User: The target is an SH3 domain-containing protein from unclassified Elusimicrobiota.

Target sequence: MRVESRLAFSLLALLSCPAQAGDGPGAYLSPSGAFSCDIPAGWNAFAEPDFAGQTVRIVGPDGPSGLYRAGIDVRWHEKGQPGFIPAAKALERWRAPDPRTGRSASAARPLRISGILARAFELVETRRLPLESLPALEEELHHYVAVLPRGEGYYVIRLSSSRESYLDYRKLFFDFLRSFKLSGTR

Starting minibinder: NDEDFDDDDPMDIILAAFRQFQKAVESGKLDPDLARFILQALEDLKEKNPLTPEEQAIHDYVEAEIKKGQ

Backbone model:
């Protein structure tokens, strides 16, 4: 029996709200039921409305500097939608160097997510943060990106973090990936 | 001291993807996107070692099926 029966949420987001009564700490079921995972302690999940809960942003706690908040994105890409590119090409595009940001990518590697073939790599890039104070600050960002084909589309699952927090958050991200389960997989 | 995602043997998961690809081919539905993804995963393994003869056979089969569908 839930004790907090009078919790007032805003009108439109009740069924997609990540703060909906979860079954125990860390457990998360996407609104469509397409996947489940464990949210790192202190992080918050928000479902994107444009994909019936198959795209989720998981936001880390406020950073001490206030310049950048780490995040895990689970983003669904569906064949037939505008701008769709196949998973193999998307992965090549993600890894392409960009001299403007200094983006560089590691070699990709195969791995298992939810019992399914995925490919993953790491990125480093520099981002100019538009702050109200000048001059704008440069922030070195680190990403761990996994591409996971499924049916008529694929997921891109990405950790993004500042340099200082990346190795610690990457460990949390690996636990997250181990917890990630697509519906209908063994 | 490279602390990476722990995956003991990625070839088992590549084989599972290959079996799904074979089923699609046998049912007359080539999936070129999955095919290219499988080839890329095999190329990732070559970073450490050349492919074994079995791995090379999978690579060649997938590559041949892509060419037939062009």
């Amino acid at each position: 029996m839930r004790v907090e029966s009078r919790l007032a949420f805003s009108l439109l987001a009740l069924l997609s709200c990540p703060a909906q009564a979860g079954d125990g700490p860390g457990a998360y079921l996407s609104p469509s039921g397409a996947f489940s995972c464990d949210i790192p302690a202190g992080w918050n999940a928000f479902a994107e409305p444009d994909f019936a809960g198959q795209t989720v942003r998981i936001v880390g706690p406020d950073g001490p500097s206030g310049l950048y908040r780490a995040g895990i994105d689970v983003r669904w890409h569906e064949k037939g939608q505008p701008g769709f590119i196949p998973a193999a090409k998307a992965l090549e595009r993600w890894r392409a160097p960009d001299p403007r940001t200094g983006r560089s990518a590691s070699a990709a590697r195969p791995l298992r997510i939810s019992g399914i073939l995925a490919r993953a790599f790491e990125l480093v890039e520099t981002r100019r943060l538009p702050l109200e104070s000048l001059p704008a600050l440069e922030e070195e960002l680190h990403h761990y990106v996994a591409v996971l084909p499924r049916g008529e589309g694929y997921y891109v699952i990405r950790l993004s973090s500042s340099r200082e927090s990346y190795l610690d958050y990457r460990k949390l991200f690996f636990d997250f990936l181990r917890s990630f389960k697509l519906s209908g997989t063994r | 001291n490279d602390e990476d995602f722990d995956d003991d043997d990625p070839m088992d998961i590549i084989l599972a993807a290959f079996r799904q690809f074979q089923k699609a081919v046998e049912s007359g539905k080539l999936d070129p996107d999955l095919a290219r993804f499988i080839l890329q995963a095999l190329e990732d393994l070559k970073e450490k070692n050349p492919l074994t003869p079995e791995e090379q056979a999978i690579h060649d089969y997938v590559e041949a099926e892509i060419k037939k569908g062009q």

Model: Every structure and outcome here reflects a computed view of the interface, not a lab measurement.

User: Does D4M+D7E+I13H+Q40Y improve complementarity with the target?

Model: No, predicted binding worsens greatly. The edits remove binder Asp4's salt bridge to target Arg109 and put polar histidine where Ile13 lies against target Ile116 and Leu117. Either could hurt, but the variant cannot be placed reliably. The starting design remains the reference, the best so far.

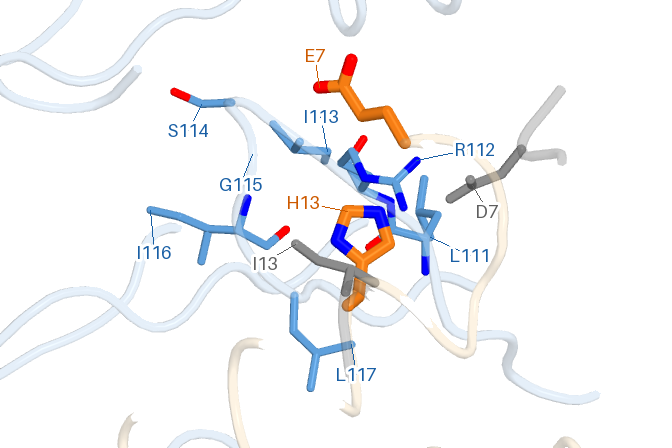
D7E and I13H overlaid on the earlier pose near target Arg112 and Leu117, with old side chains gray, new ones orange and target residues blue. Only one of the repeated predictions is pictured each time, with dashes for its possible hydrogen bonds; the description keeps to bonds found in a majority of the models.

User: Does D8E+I13M+F37L+H59K make the binder stickier?

Model: No, it is predicted to be far less sticky, with no dependable pose. Binder Phe37, on helix 2, normally fills a patch including target Ala87, Leu117, Val147 and Pro149. Leucine may cover it poorly, though the other edits could also contribute.

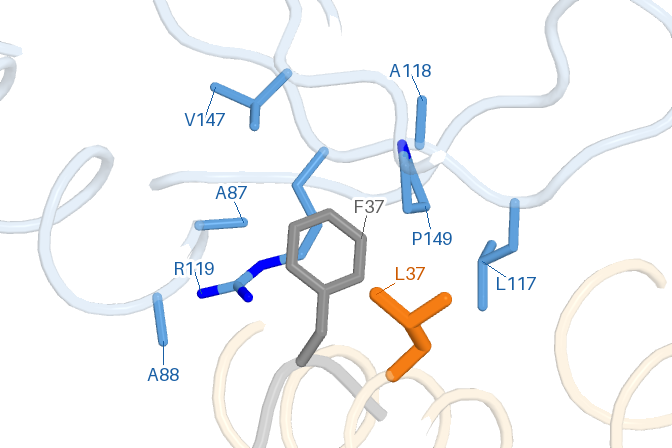
F37L among target Ala87, Leu117, Val147 and Pro149.

User: Is it true that A16D would leave binding unaffected?

Model: No, computed binding drops sharply. Binder Ala16, on helix 1, has no stable contact, whereas aspartate forms a salt bridge with target Arg112. The binder shifts, and its Phe5 loses target Leu111 while its Ile13 loses Arg112 and Gly115. The new charge pair seems to cost useful packing.

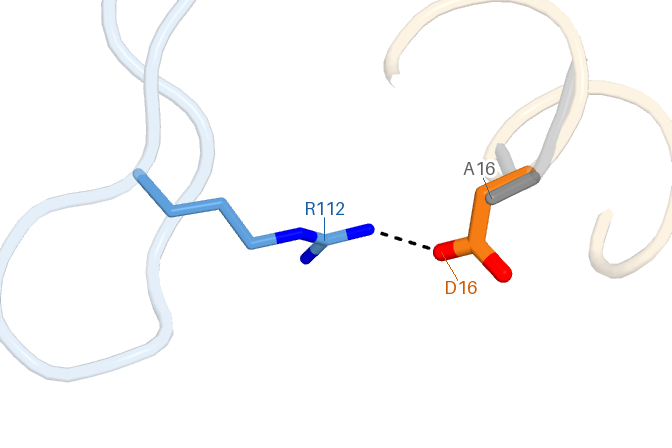
A16D beside target Arg112, with the old binder overlaid on the new pose.

User: Would ordering F37W give me a better binder?

Model: No, a worse one is expected. Tryptophan occupies much the same patch and adds a hydrogen bond to target Leu117's backbone, but binder Asp4 loses its salt bridge to target Arg109. The larger ring may disturb the fit elsewhere.

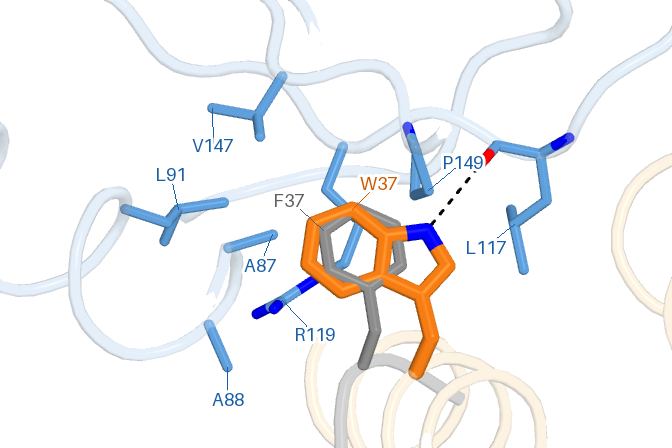
F37W among target Ala87, Leu117 and Arg119.

User: What happens to binding with I13L+D31Y+Q40L+A41T?

Model: It improves in the prediction, making this the reference. Binder Leu13 trades target Gly115 and Ile116 for Pro110 and Leu111, while Tyr31 reaches target Gly151 and Glu152. Binder Leu40 gives up glutamine's hydrogen bonds but still rests against target Arg119, which now hydrogen-bonds to binder Thr41. Binder Gln20 and Asp33 also gain hydrogen bonds to the target backbone. No single edit can take the credit.

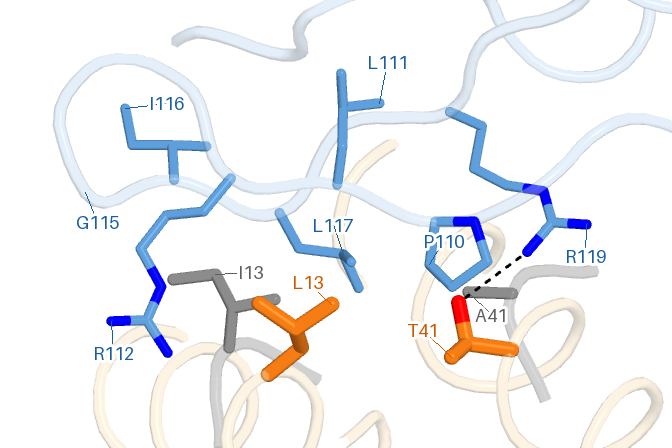
I13L and A41T near target Pro110, Leu111 and Arg119.

User: Is E3I+F5L+D33E+R36Q better, worse or a tie?

Model: A predicted tie, so the reference stays. Binder Leu5 keeps phenylalanine's contacts with target Leu111, Phe174, Leu177 and Arg178, suggesting an aromatic ring is optional. Binder Glu33 preserves the hydrogen bond to target Ala87's backbone, while Gln36 lets go of target Ala88.

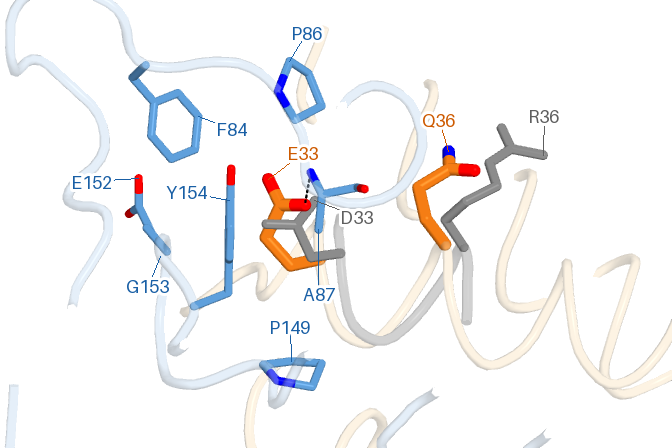
D33E and R36Q near target Pro86, Ala87 and Pro149.

User: Does E3V improve the fit?

Model: No, modelled binding is about unchanged. Binder Glu3, in the N-terminal loop, only grazes target Arg170, Lys171 and Phe174, and valine makes no lasting contact, so little seems to be lost.

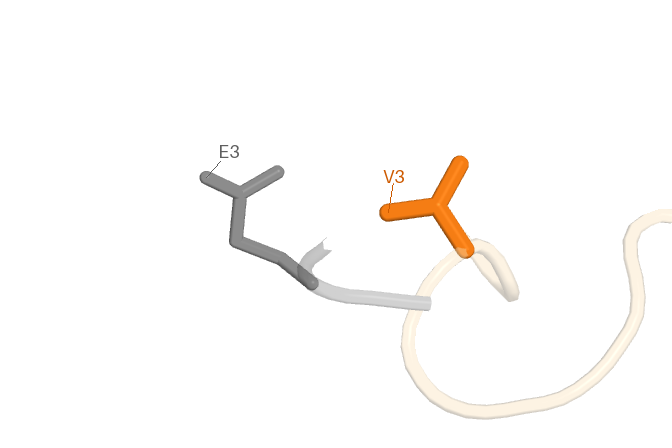
E3V with the old binder overlaid on the new pose and no target residue close enough to draw.

User: Does E3D make it stickier?

Model: No, it is predicted to be about equally sticky. Aspartate keeps the negative charge on a shorter side chain and skims the same target residues.

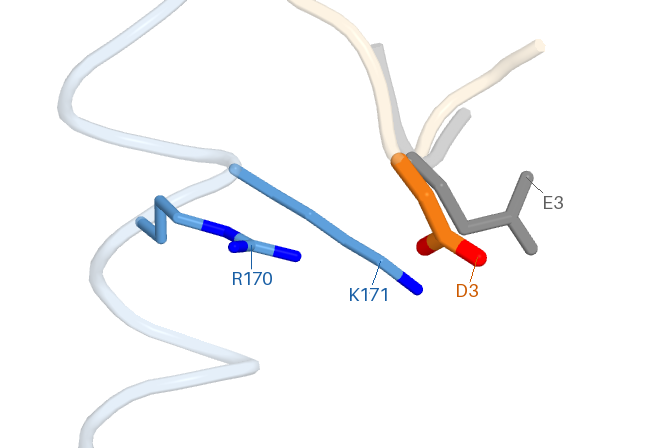
E3D near target Arg170 and Lys171.

User: Would E3H leave binding unaffected?

Model: Yes, essentially, according to the prediction. Histidine merely brushes target Phe174. With acidic, nonpolar and aromatic side chains faring alike, binder position 3 appears to contribute little.

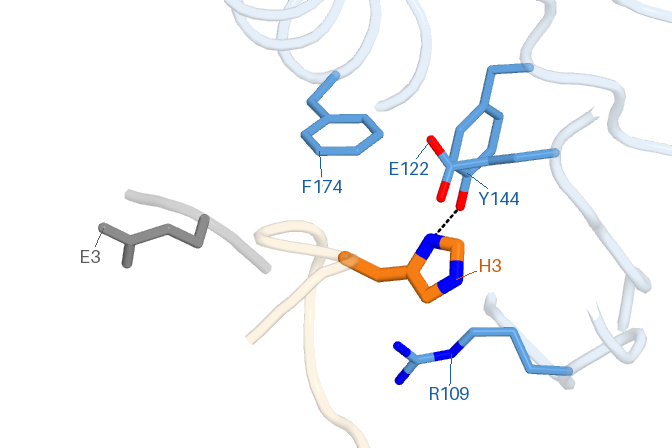
E3H near target Arg109, Tyr144 and Phe174, with the old binder overlaid on the new pose.

User: Would L40K give me a better binder than I have now?

Model: No, a much worse one is predicted. Lysine leaves target Arg119 for a salt bridge with target Glu92, and binder Gln20 and Asp33 lose their hydrogen bonds to the target backbone. Positive charge may be unwelcome beside Arg119, where neutral glutamine and leucine both fit.

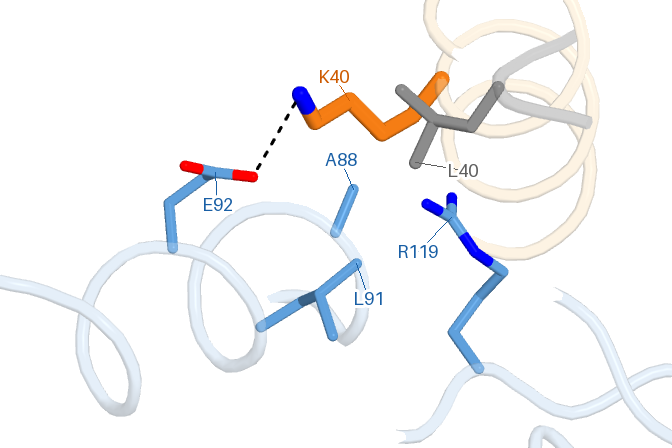
L40K near target Ala88, Glu92 and Arg119.

User: What happens if we go with N1Y+L13V+A17E+L40W?

Model: Computed binding gets far weaker, and no trustworthy pose emerges. In the reference, binder Leu13 and Ala17 both cover target Leu117. Shrinking one and charging the other could spoil that nonpolar contact, though bulky binder Trp40 is another suspect.

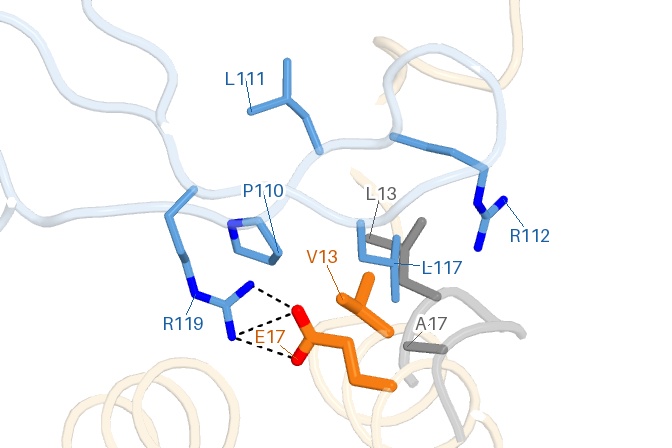
L13V and A17E near target Pro110 and Leu117.

User: How would you tag E3I+D12N+L34T+D44T: better, worse or tie?

Model: Worse, by a wide predicted margin. Binder Thr44 cannot keep aspartate's salt bridge to target Arg119, Thr34 loses leucine's light touch on target Leu117, and the binder moves. The lost charge pair may matter, as may placing two β-branched residues in helix 2.

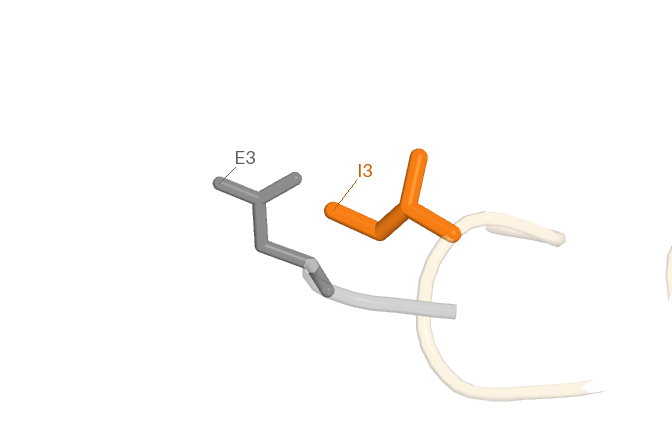
E3I with the old binder overlaid on the new pose and no target residue within drawing range.

User: Does D4P+F5P+Y31N+D33N improve complementarity?

Model: No, predicted binding is roughly unchanged. Binder Pro5 retains phenylalanine's partners, and Pro4 joins it against target Phe174. Binder Asn31 loses most of tyrosine's contact, while Asn33 hydrogen-bonds to the backbone of target Ala87, Glu152 and Gly153. Gains and losses may cancel.

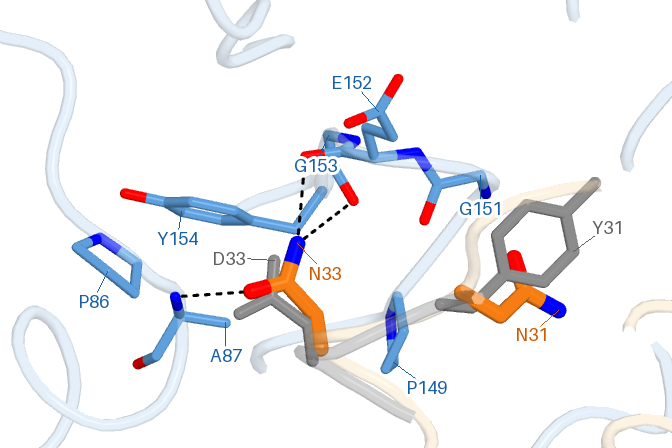
D33N and Y31N near target Ala87, Gly151 and Glu152.

User: Does D6E+L13M+F37N+T41A make the binder stickier?

Model: No, it is expected to be much less sticky. Small, polar asparagine replaces binder Phe37's ring, and Ala41 lacks the hydroxyl that bonds to target Arg119. Both are plausible costs, but the pose is too uncertain to show new contacts.

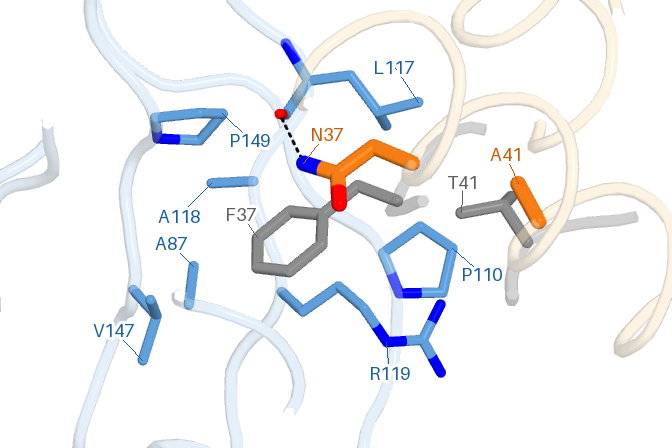
F37N and T41A near target Leu117, Arg119 and Val147.

User: Is it true that D2Q+F5I+D12M+L34E would leave binding unaffected?

Model: No, modelled binding falls steeply. Binder Ile5 holds target Leu111 and Phe174 but loses Leu177 and Arg178, while binder Glu34 brings a charge against nonpolar target Pro149. The pose changes and binder Leu40 leaves target Arg119. The edits' separate effects are unresolved.

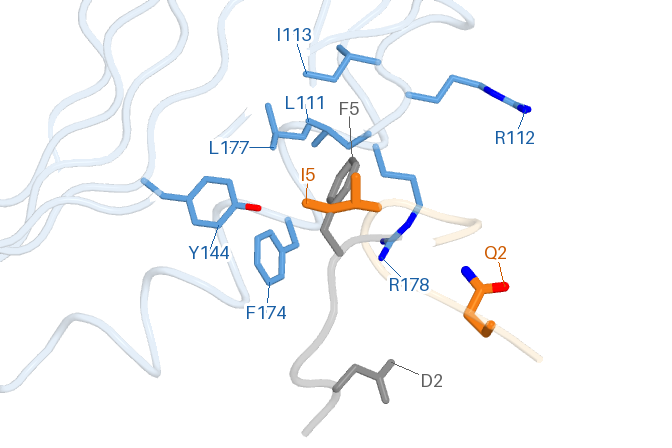
F5I and D2Q near target Leu111, Phe174 and Arg178.

User: Would ordering D2E+D4I+D8S+D12S get me a better binder?

Model: No, an equivalent one is predicted. Binder Ser8 gives up the salt bridge to target Arg112, and Ile4 loses a backbone hydrogen bond to target Arg178. These loop contacts appear dispensable in this combination.

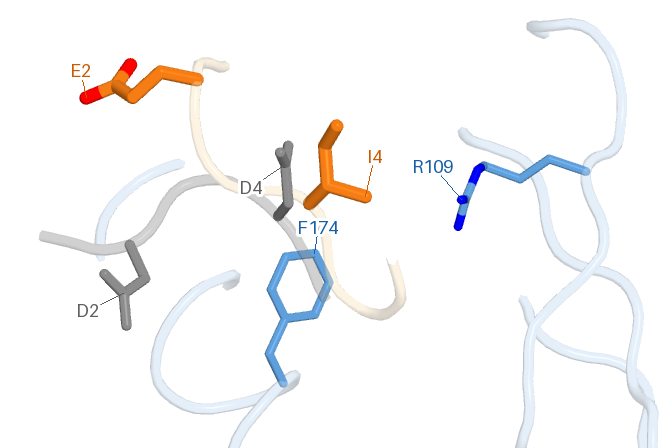
D4I and D2E near target Arg109 and Phe174.

User: What happens to binding with D8E alone?

Model: It is predicted to improve, and this becomes the reference. Binder Glu8 keeps the salt bridge to target Arg112. Binder Asp4 gains contact with target Arg109 and a hydrogen bond to Tyr144, despite nearing the target's like-charged Glu122. The extra methylene may give the loop room to settle.

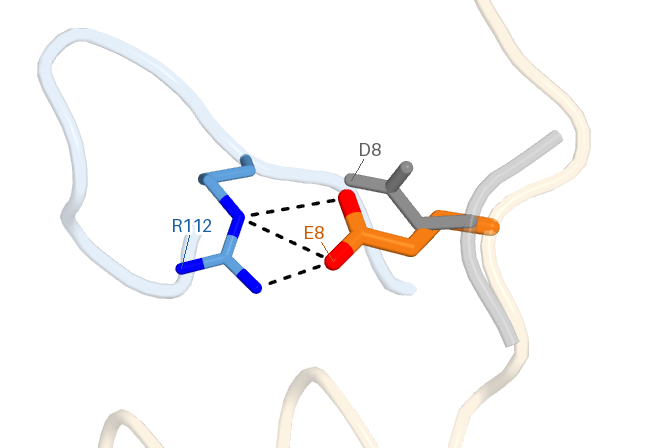
D8E beside target Arg112.

User: Better, worse or tie for D2E+E3P+L13I+Y31S?

Model: Far worse, as modelled. Binder Ile13 loses target Arg112, and Ser31 loses target Gly151. The binder repositions, breaking its Asp4 salt bridge to target Arg109. Its Asp12 newly pairs with Arg112, apparently without compensating, and the blame cannot be pinned on one edit.

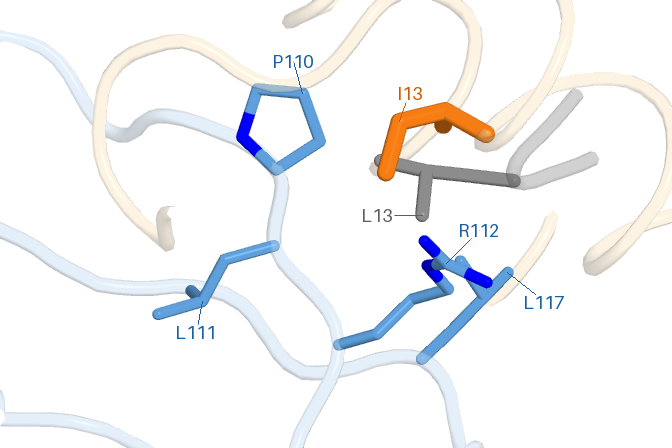
L13I among target Pro110, Leu111, Arg112 and Leu117.

User: Which design is best overall?

Model: The one carrying D8E+I13L+D31Y+Q40L+A41T, which has a confidently modelled interface and is predicted to bind better than the start.

Final sequence: NDEDFDDEDPMDLILAAFRQFQKAVESGKLYPDLARFILLTLEDLKEKNPLTPEEQAIHDYVEAEIKKGQ

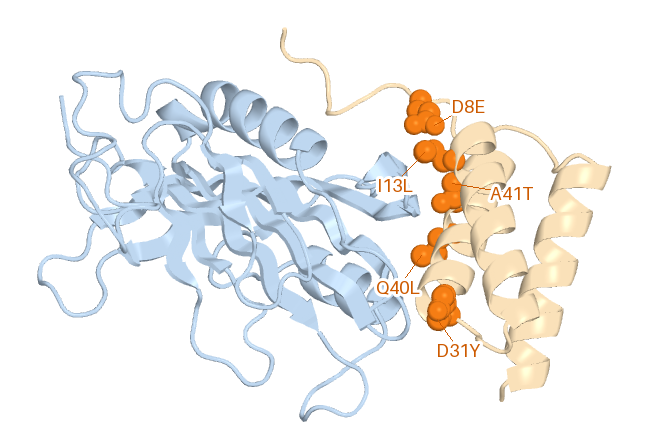
The final complex, with the target pale blue, the binder pale orange and side chains changed from the start as orange spheres.

User: What does this target want from a binder?

Model: The predictions favor nonpolar anchors edged with polar contacts. Binder Phe37 suits the patch around target Leu117, Val147 and Pro149 better than tryptophan does. Binder Leu13 and small Ala17 also cover Leu117, although leucine's benefit is never isolated. Binder position 5 meets target Leu111 and Phe174 with a nonpolar side chain: phenylalanine or, in combined edits, leucine or proline.

Around target Arg119, the favored binder set is neutral Leu40, hydrogen-bonding Thr41 and acidic Asp44. Glutamate is preferred to aspartate at binder position 8, facing target Arg112, and a hydrogen-bond acceptor at binder position 33 suits target Ala87's backbone. Binder position 3 is tolerant.

The predictions argue against Asp16 and Lys40 in the binder, whose new salt bridges come with losses elsewhere, and, less certainly, against polar replacements at positions 13, 17, 34 and 37.